Q: What surface does this minibinder cover on its target, a bacterial thioredoxin fold domain-containing protein?

Target sequence: MVTMIDFGADTCIPCKMMKPILEELHMEYKGKAAIVYVDIRGRSDIPQKYRLRGIPTQVFYDTSGKEVYRHVGFMDKASVEKQLQDMGVRK

Starting binder: MLKKVEKILEKKLKERFGEVYKVEVGKHPDEDSFDPNIAMYQVVVTNENGKVLVNFHILVPKDENGKVTMQDIVDAILEVIETTLDKIRARQ

A model of the two together, with the target as the first chain:
């Protein structure tokens, strides 16, 4: 299924601002899209593997697992929903 | 050093986009870093109306002596900000 991964850290202010948004999206898109949080603390391999320039970063994957979009920084709920809709996802 | 970084970024963004932006850069505590070889800085960019356009922490690799230059910080932040502002302006 379509997947969004939010990469962040609990001590990062804009990453913390994403948390309630991720919780809402996880509940509302259950069975429709995977909404995933990955904490990068203690995982120095993750920023290198995903070529992260900053946090938070949201990476969007289509149903084949191909990255089709990414955003660096705080991303409000409406913006996340628009990207999911552009990828064919409905609540 | 960070005050100079802010002024350089504000000047470069005005030159690139023709608009006034406020850039705030803060030091992230090293103990919160996921990698001792990566420095982190808090970055917020607002437009002249006070609207927050970009809010993130930049990841800047340290050199072999554990140091980061002002130019390293400017270059890393500018790349992210310019890309993000290009996307925002394209959606208007």

A: Mostly loops and an adjoining strand. The binder's third strand makes backbone hydrogen bonds with target Arg53, Ile55 and Phe74, its second helix meets the target strand around Val72, and a binder loop rests against target Ile40 and Arg41. All structures and binding outcomes here are computed, not measured.

Q: What does K87R, in the binder's second helix, do?

A: The modelled interaction stays about the same. Arginine keeps the lysine's hydrogen bond to the backbone of target Arg70 and also leans on target Tyr69. Elsewhere, binder His28 gains contact with target Thr11, while binder Val80 loses target Arg53. The starting sequence remains the working design, on which mutants are built.

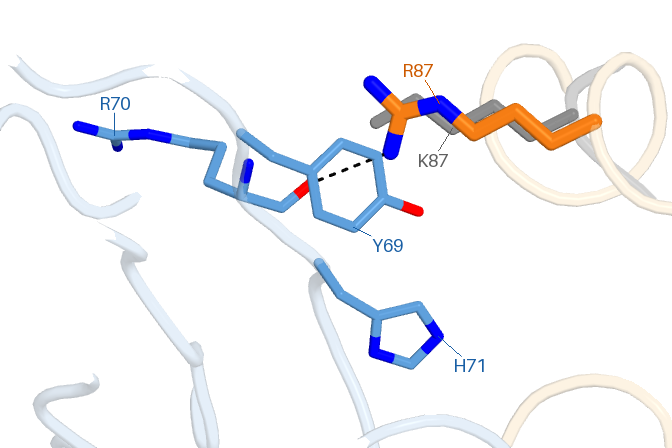
K87R beside target Tyr69, Arg70 and His71, with the old side chain gray, the new one orange and target residues blue. Each close-up shows one of several predicted models, with close polar atoms joined by dashes; some don't hold up in repeat predictions, and the text doesn't count them.

Q: And reversing that charge with K87E?

A: This mutant also comes out level in the prediction. Glutamate trades the bond to target Arg70 for one to Tyr69, and binder Met40 slips off target Ile55. A positive charge seems unnecessary here, though Lys87 stays.

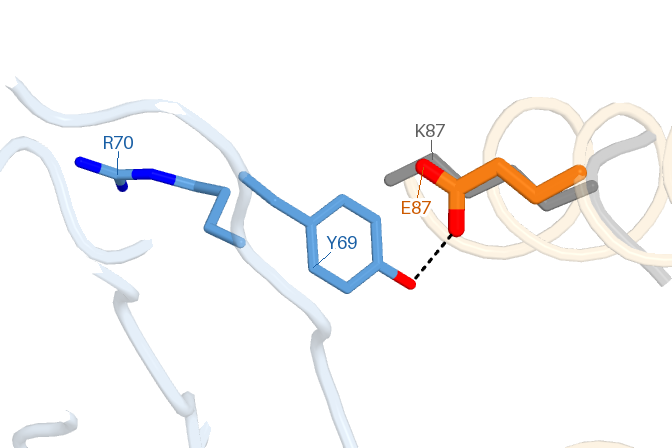
K87E with target Tyr69 and Arg70.

Q: How does L59S, in the third strand, fare?

A: It is a far poorer predicted binder. Leu59 lies against target Leu52, Arg53 and Gly54, and its backbone bonds to that of Arg53. With serine, the binder cannot be placed reliably, so there are no new contacts to read. A small polar side chain probably cannot replace the leucine's nonpolar bulk.

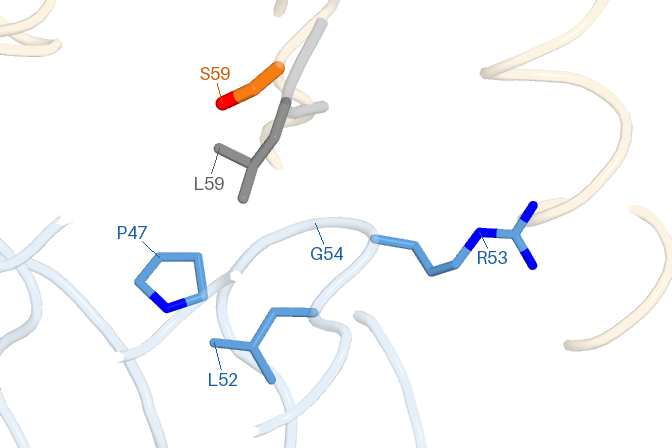
L59S with target Pro47, Leu52, Arg53 and Gly54.

Q: What about M40E, in the second strand?

A: The modelled interaction gets stronger, and this becomes the working design. Methionine rests on target Ile55, whereas glutamate only grazes it and Cys12. Binder Leu59 now reaches Ile55, and binder His28 and Asp32 engage target Thr11, so the benefit may come from these surrounding adjustments.

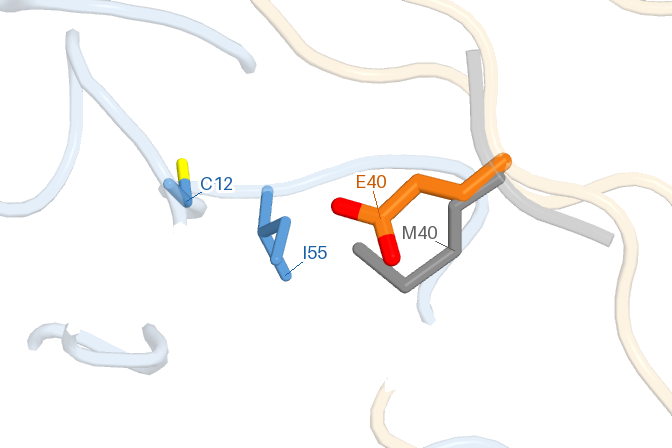
M40E with target Cys12 and Ile55.

Q: Does R91K, near the end of the second helix, change anything?

A: Predicted binding holds steady. Arginine only skims target Tyr69, Lys82, Gln83 and Asp86, and lysine finds no lasting partner, so there is apparently little to lose. Arg91 stays.

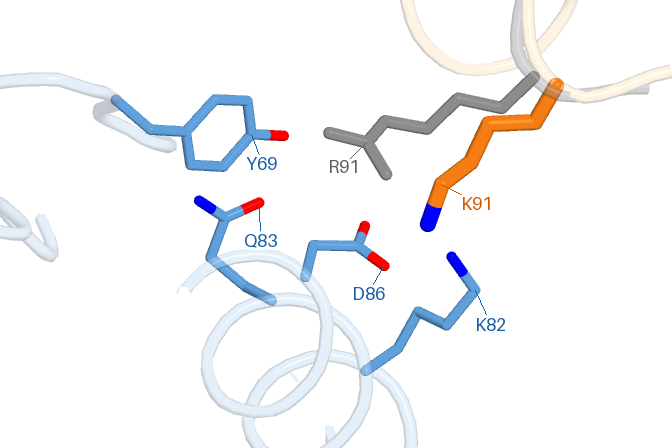
R91K with target Tyr69, Lys82, Gln83 and Asp86.

Q: And E79S, earlier in that helix?

A: It ties with the working design in the prediction and is set aside. Glu79 forms a salt bridge with target Arg53. Serine offers a hydrogen bond instead, which may compensate.

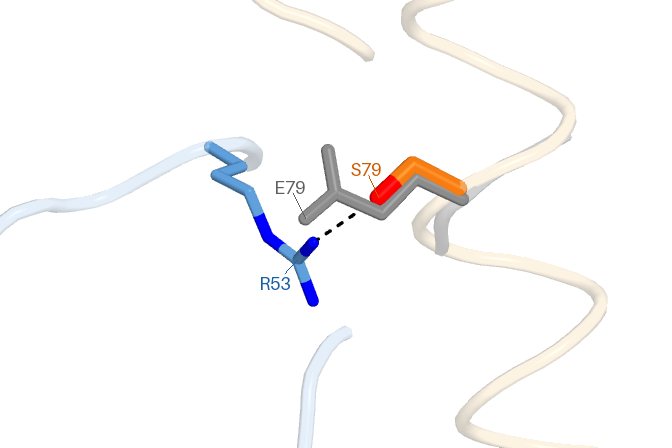
E79S with target Arg53.

Q: What happens with I58N, in the third strand?

A: The modelled interaction is essentially unchanged. Both residues merely brush target Arg53 and Gly54, which may explain the tolerance for a polar replacement. Ile58 remains.

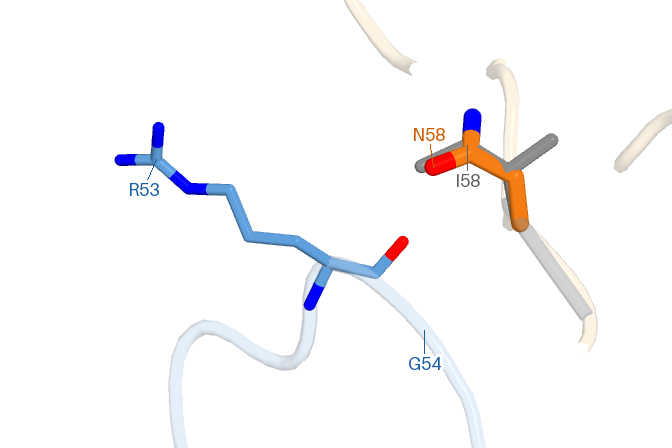
I58N with target Arg53 and Gly54.

Q: How about a large aromatic residue, with E79W?

A: It is neither a better nor a poorer predicted binder. Tryptophan lies against target Arg53 without pairing charges. Together with the serine mutant, this suggests the salt bridge is dispensable, although Glu79 is retained.

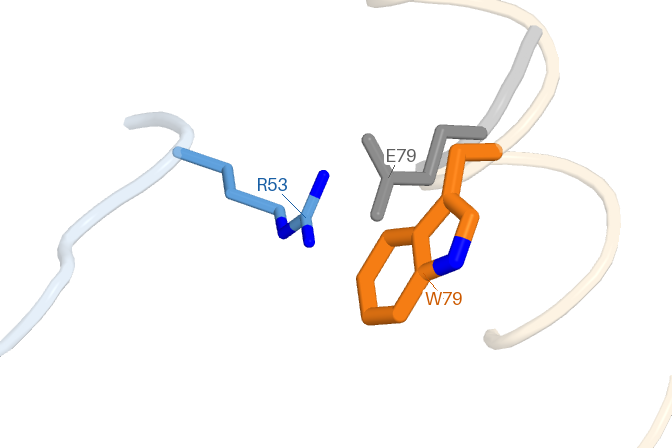
E79W with target Arg53.

Q: What does F56N do in the third strand?

A: It comes out behind in the prediction. Asparagine still touches target Val72, as phenylalanine does, so the contacts alone do not explain the drop. The ring plausibly covers that nonpolar side chain better, or supports the binder's own fold.

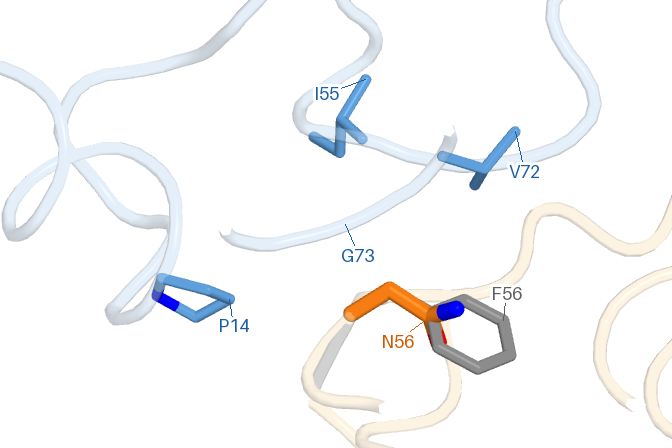
F56N with target Pro14, Ile55, Val72 and Gly73.

Q: And V54Y, on the same strand?

A: The modelled interaction gets weaker. Valine hardly reaches target Val72, while tyrosine presses against it and bonds to its backbone. However, binder Lys87 loses its bond to target Arg70, so the larger ring may disturb the neighbouring fit.

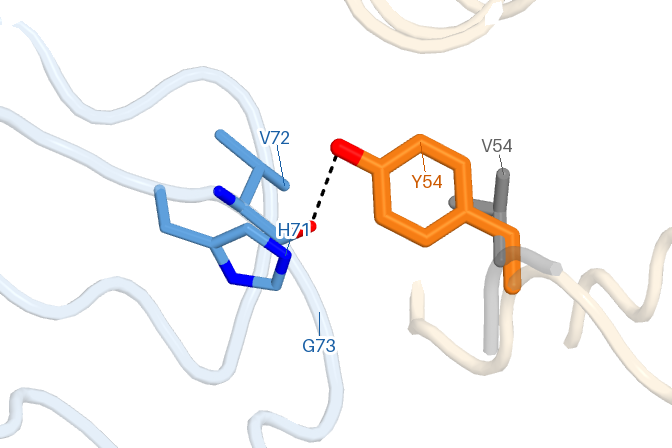
V54Y with target His71, Val72 and Gly73.

Q: How does T84E, in the second helix, compare?

A: It is a better predicted binder, and the replacement joins M40E in the working design. Threonine scarcely meets target Val72. Glutamate lies along target His71 and Val72 and hydrogen-bonds to the Val72 backbone, its length apparently bringing an acceptor within reach of the strand.

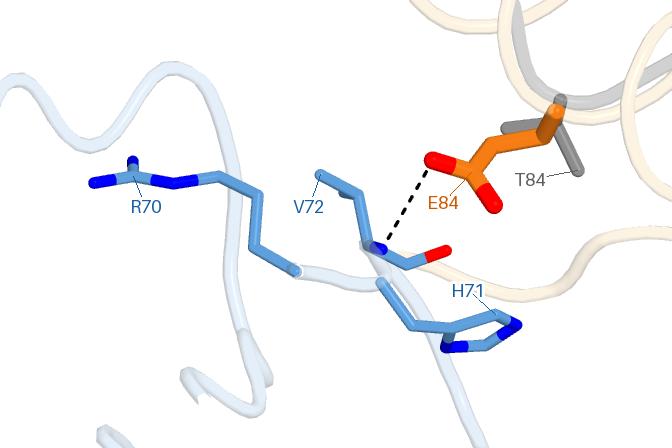
T84E with target Arg70, His71 and Val72.

Q: What if that position then becomes leucine, with E84L?

A: This mutant falls behind in the prediction. Leucine still touches target His71 and Val72 but cannot make the side-chain hydrogen bond, and binder Val80 loses target Arg53. Nonpolar contact alone seems insufficient to match glutamate.

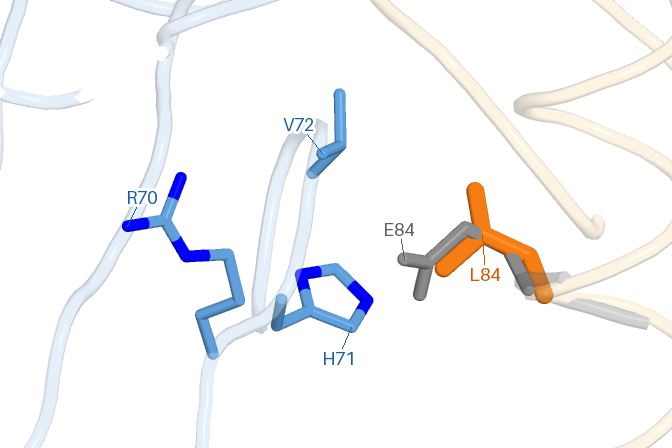
E84L with target Arg70, His71 and Val72.

Q: What about H57Y, in the third strand?

A: Predicted binding is much the same, so His57 stays. Either ring sits against target Cys12 and Pro14, with the backbone bond to target Ile55 intact. Tyrosine adds a hydrogen bond to the backbone of target Ile13, without evident benefit.

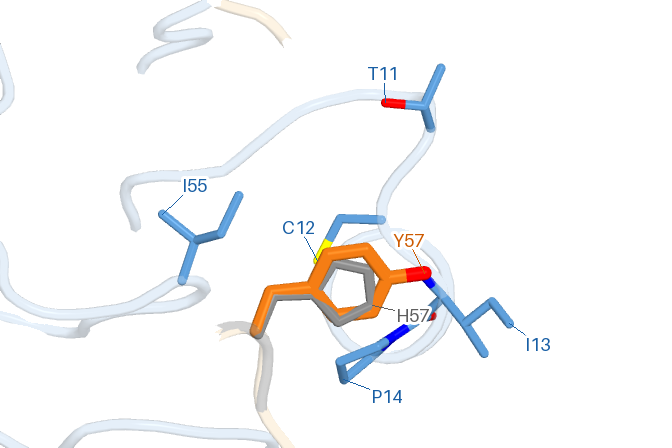
H57Y with target Thr11, Cys12, Ile13, Pro14 and Ile55.

Q: And E84D, a shorter acid in the second helix?

A: It weakens the modelled interaction. Aspartate keeps the charge but only grazes target His71 and Val72, and the bond to the Val72 backbone is gone. Alongside threonine and leucine, it suggests that this position needs both reach and a hydrogen-bond acceptor.

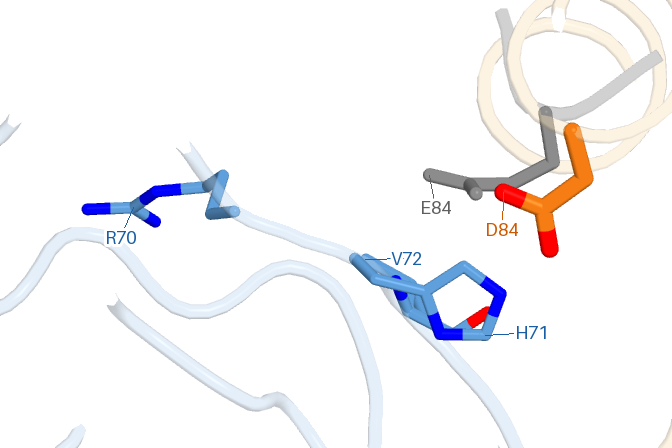
E84D with target Arg70, His71 and Val72.

Q: What does T83F do next door?

A: The prediction puts it level with the working design. Threonine has only glancing contact with target Arg53, whereas phenylalanine settles on target Arg70, and binder Lys87 gains a bond to target Tyr69. The contacts do not explain why these additions bring no advantage, and Thr83 stays.

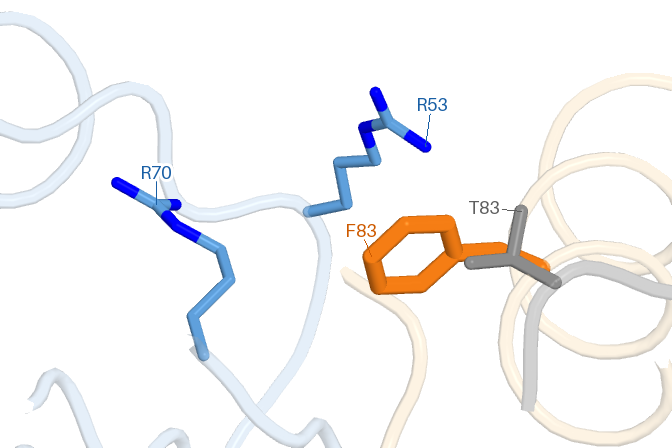
T83F with target Arg53 and Arg70.

Q: How does D32H, in a binder loop, fare?

A: It is an equivalent predicted binder and is not carried forward. Histidine touches target Thr11 as aspartate does. The hydrogen bond there also persists, presumably because it uses the binder's backbone.

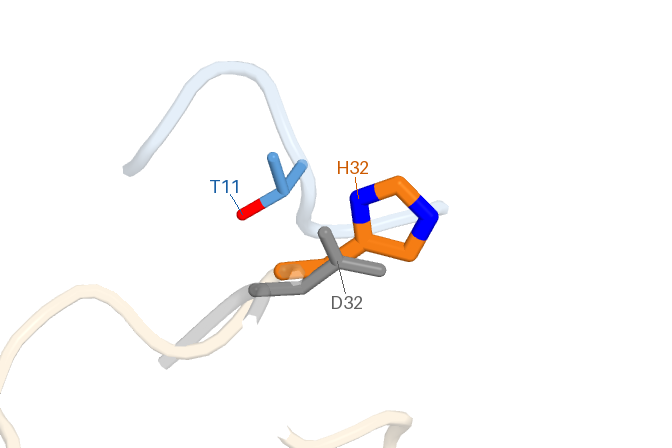
D32H with target Thr11.

Q: And D32S at the same spot?

A: Again the modelled interaction holds about level. Serine makes no consistent contact, and binder His28 also lets go of target Thr11, suggesting that this patch contributes little. Asp32 remains.

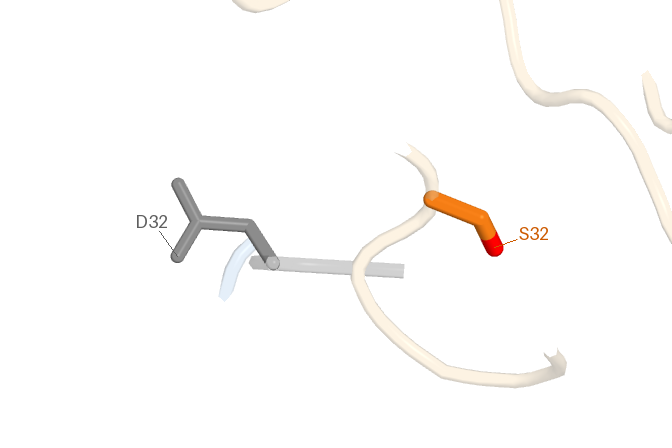
D32S, with the old binder laid onto the new pose and no target residue close enough to draw.

Q: What about F34V, further along that loop?

A: It comes out ahead in the prediction and enters the working design. Valine keeps the phenylalanine's contacts with target Ile40 and Arg41, gives up Pro47, and gains a backbone-to-backbone hydrogen bond with target Gly42. The smaller side chain may let the loops approach more closely. Binder His28 also switches from resting on target Thr11 to bonding with its backbone.

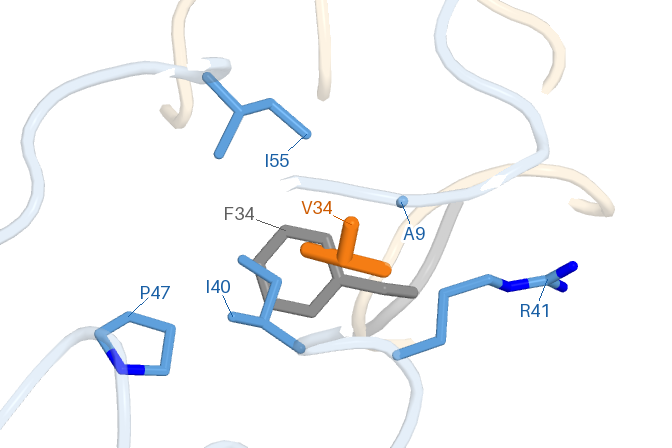
F34V with target Ala9, Ile40, Arg41, Pro47 and Ile55.

Q: Which design ranks highest overall?

A: The one carrying F34V, M40E and T84E, a far better predicted binder than the start, with a confidently modelled interface.

Its sequence: MLKKVEKILEKKLKERFGEVYKVEVGKHPDEDSVDPNIAEYQVVVTNENGKVLVNFHILVPKDENGKVTMQDIVDAILEVIETELDKIRARQ

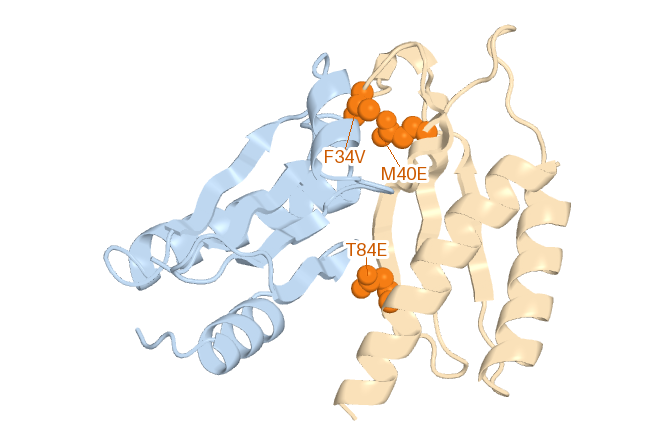
The whole final complex, with the target pale blue, the binder pale orange and the side chains that differ from the start as orange spheres.

Q: So what does this target want from a binder?

A: The predictions favor a strand whose backbone bonds to the target's loops, through binder Asn55, His57 and Leu59. Along it, they favor substantial nonpolar side chains at Phe56 and especially Leu59, while histidine or tyrosine serves at position 57. In the helix, they prefer glutamate at 84, long enough to bond to the backbone of target Val72. They also prefer compact valine to phenylalanine at binder position 34, and glutamate to methionine at 40, perhaps for indirect reasons.

The replacements to avoid are smaller polar residues at binder positions 56 and 59, a bulky tyrosine at 54, and side chains at 84 that are too short or cannot hydrogen-bond. Binder positions 32, 58, 79, 83, 87 and 91 tolerate the replacements tried, and an added contact does not by itself mean stronger predicted binding.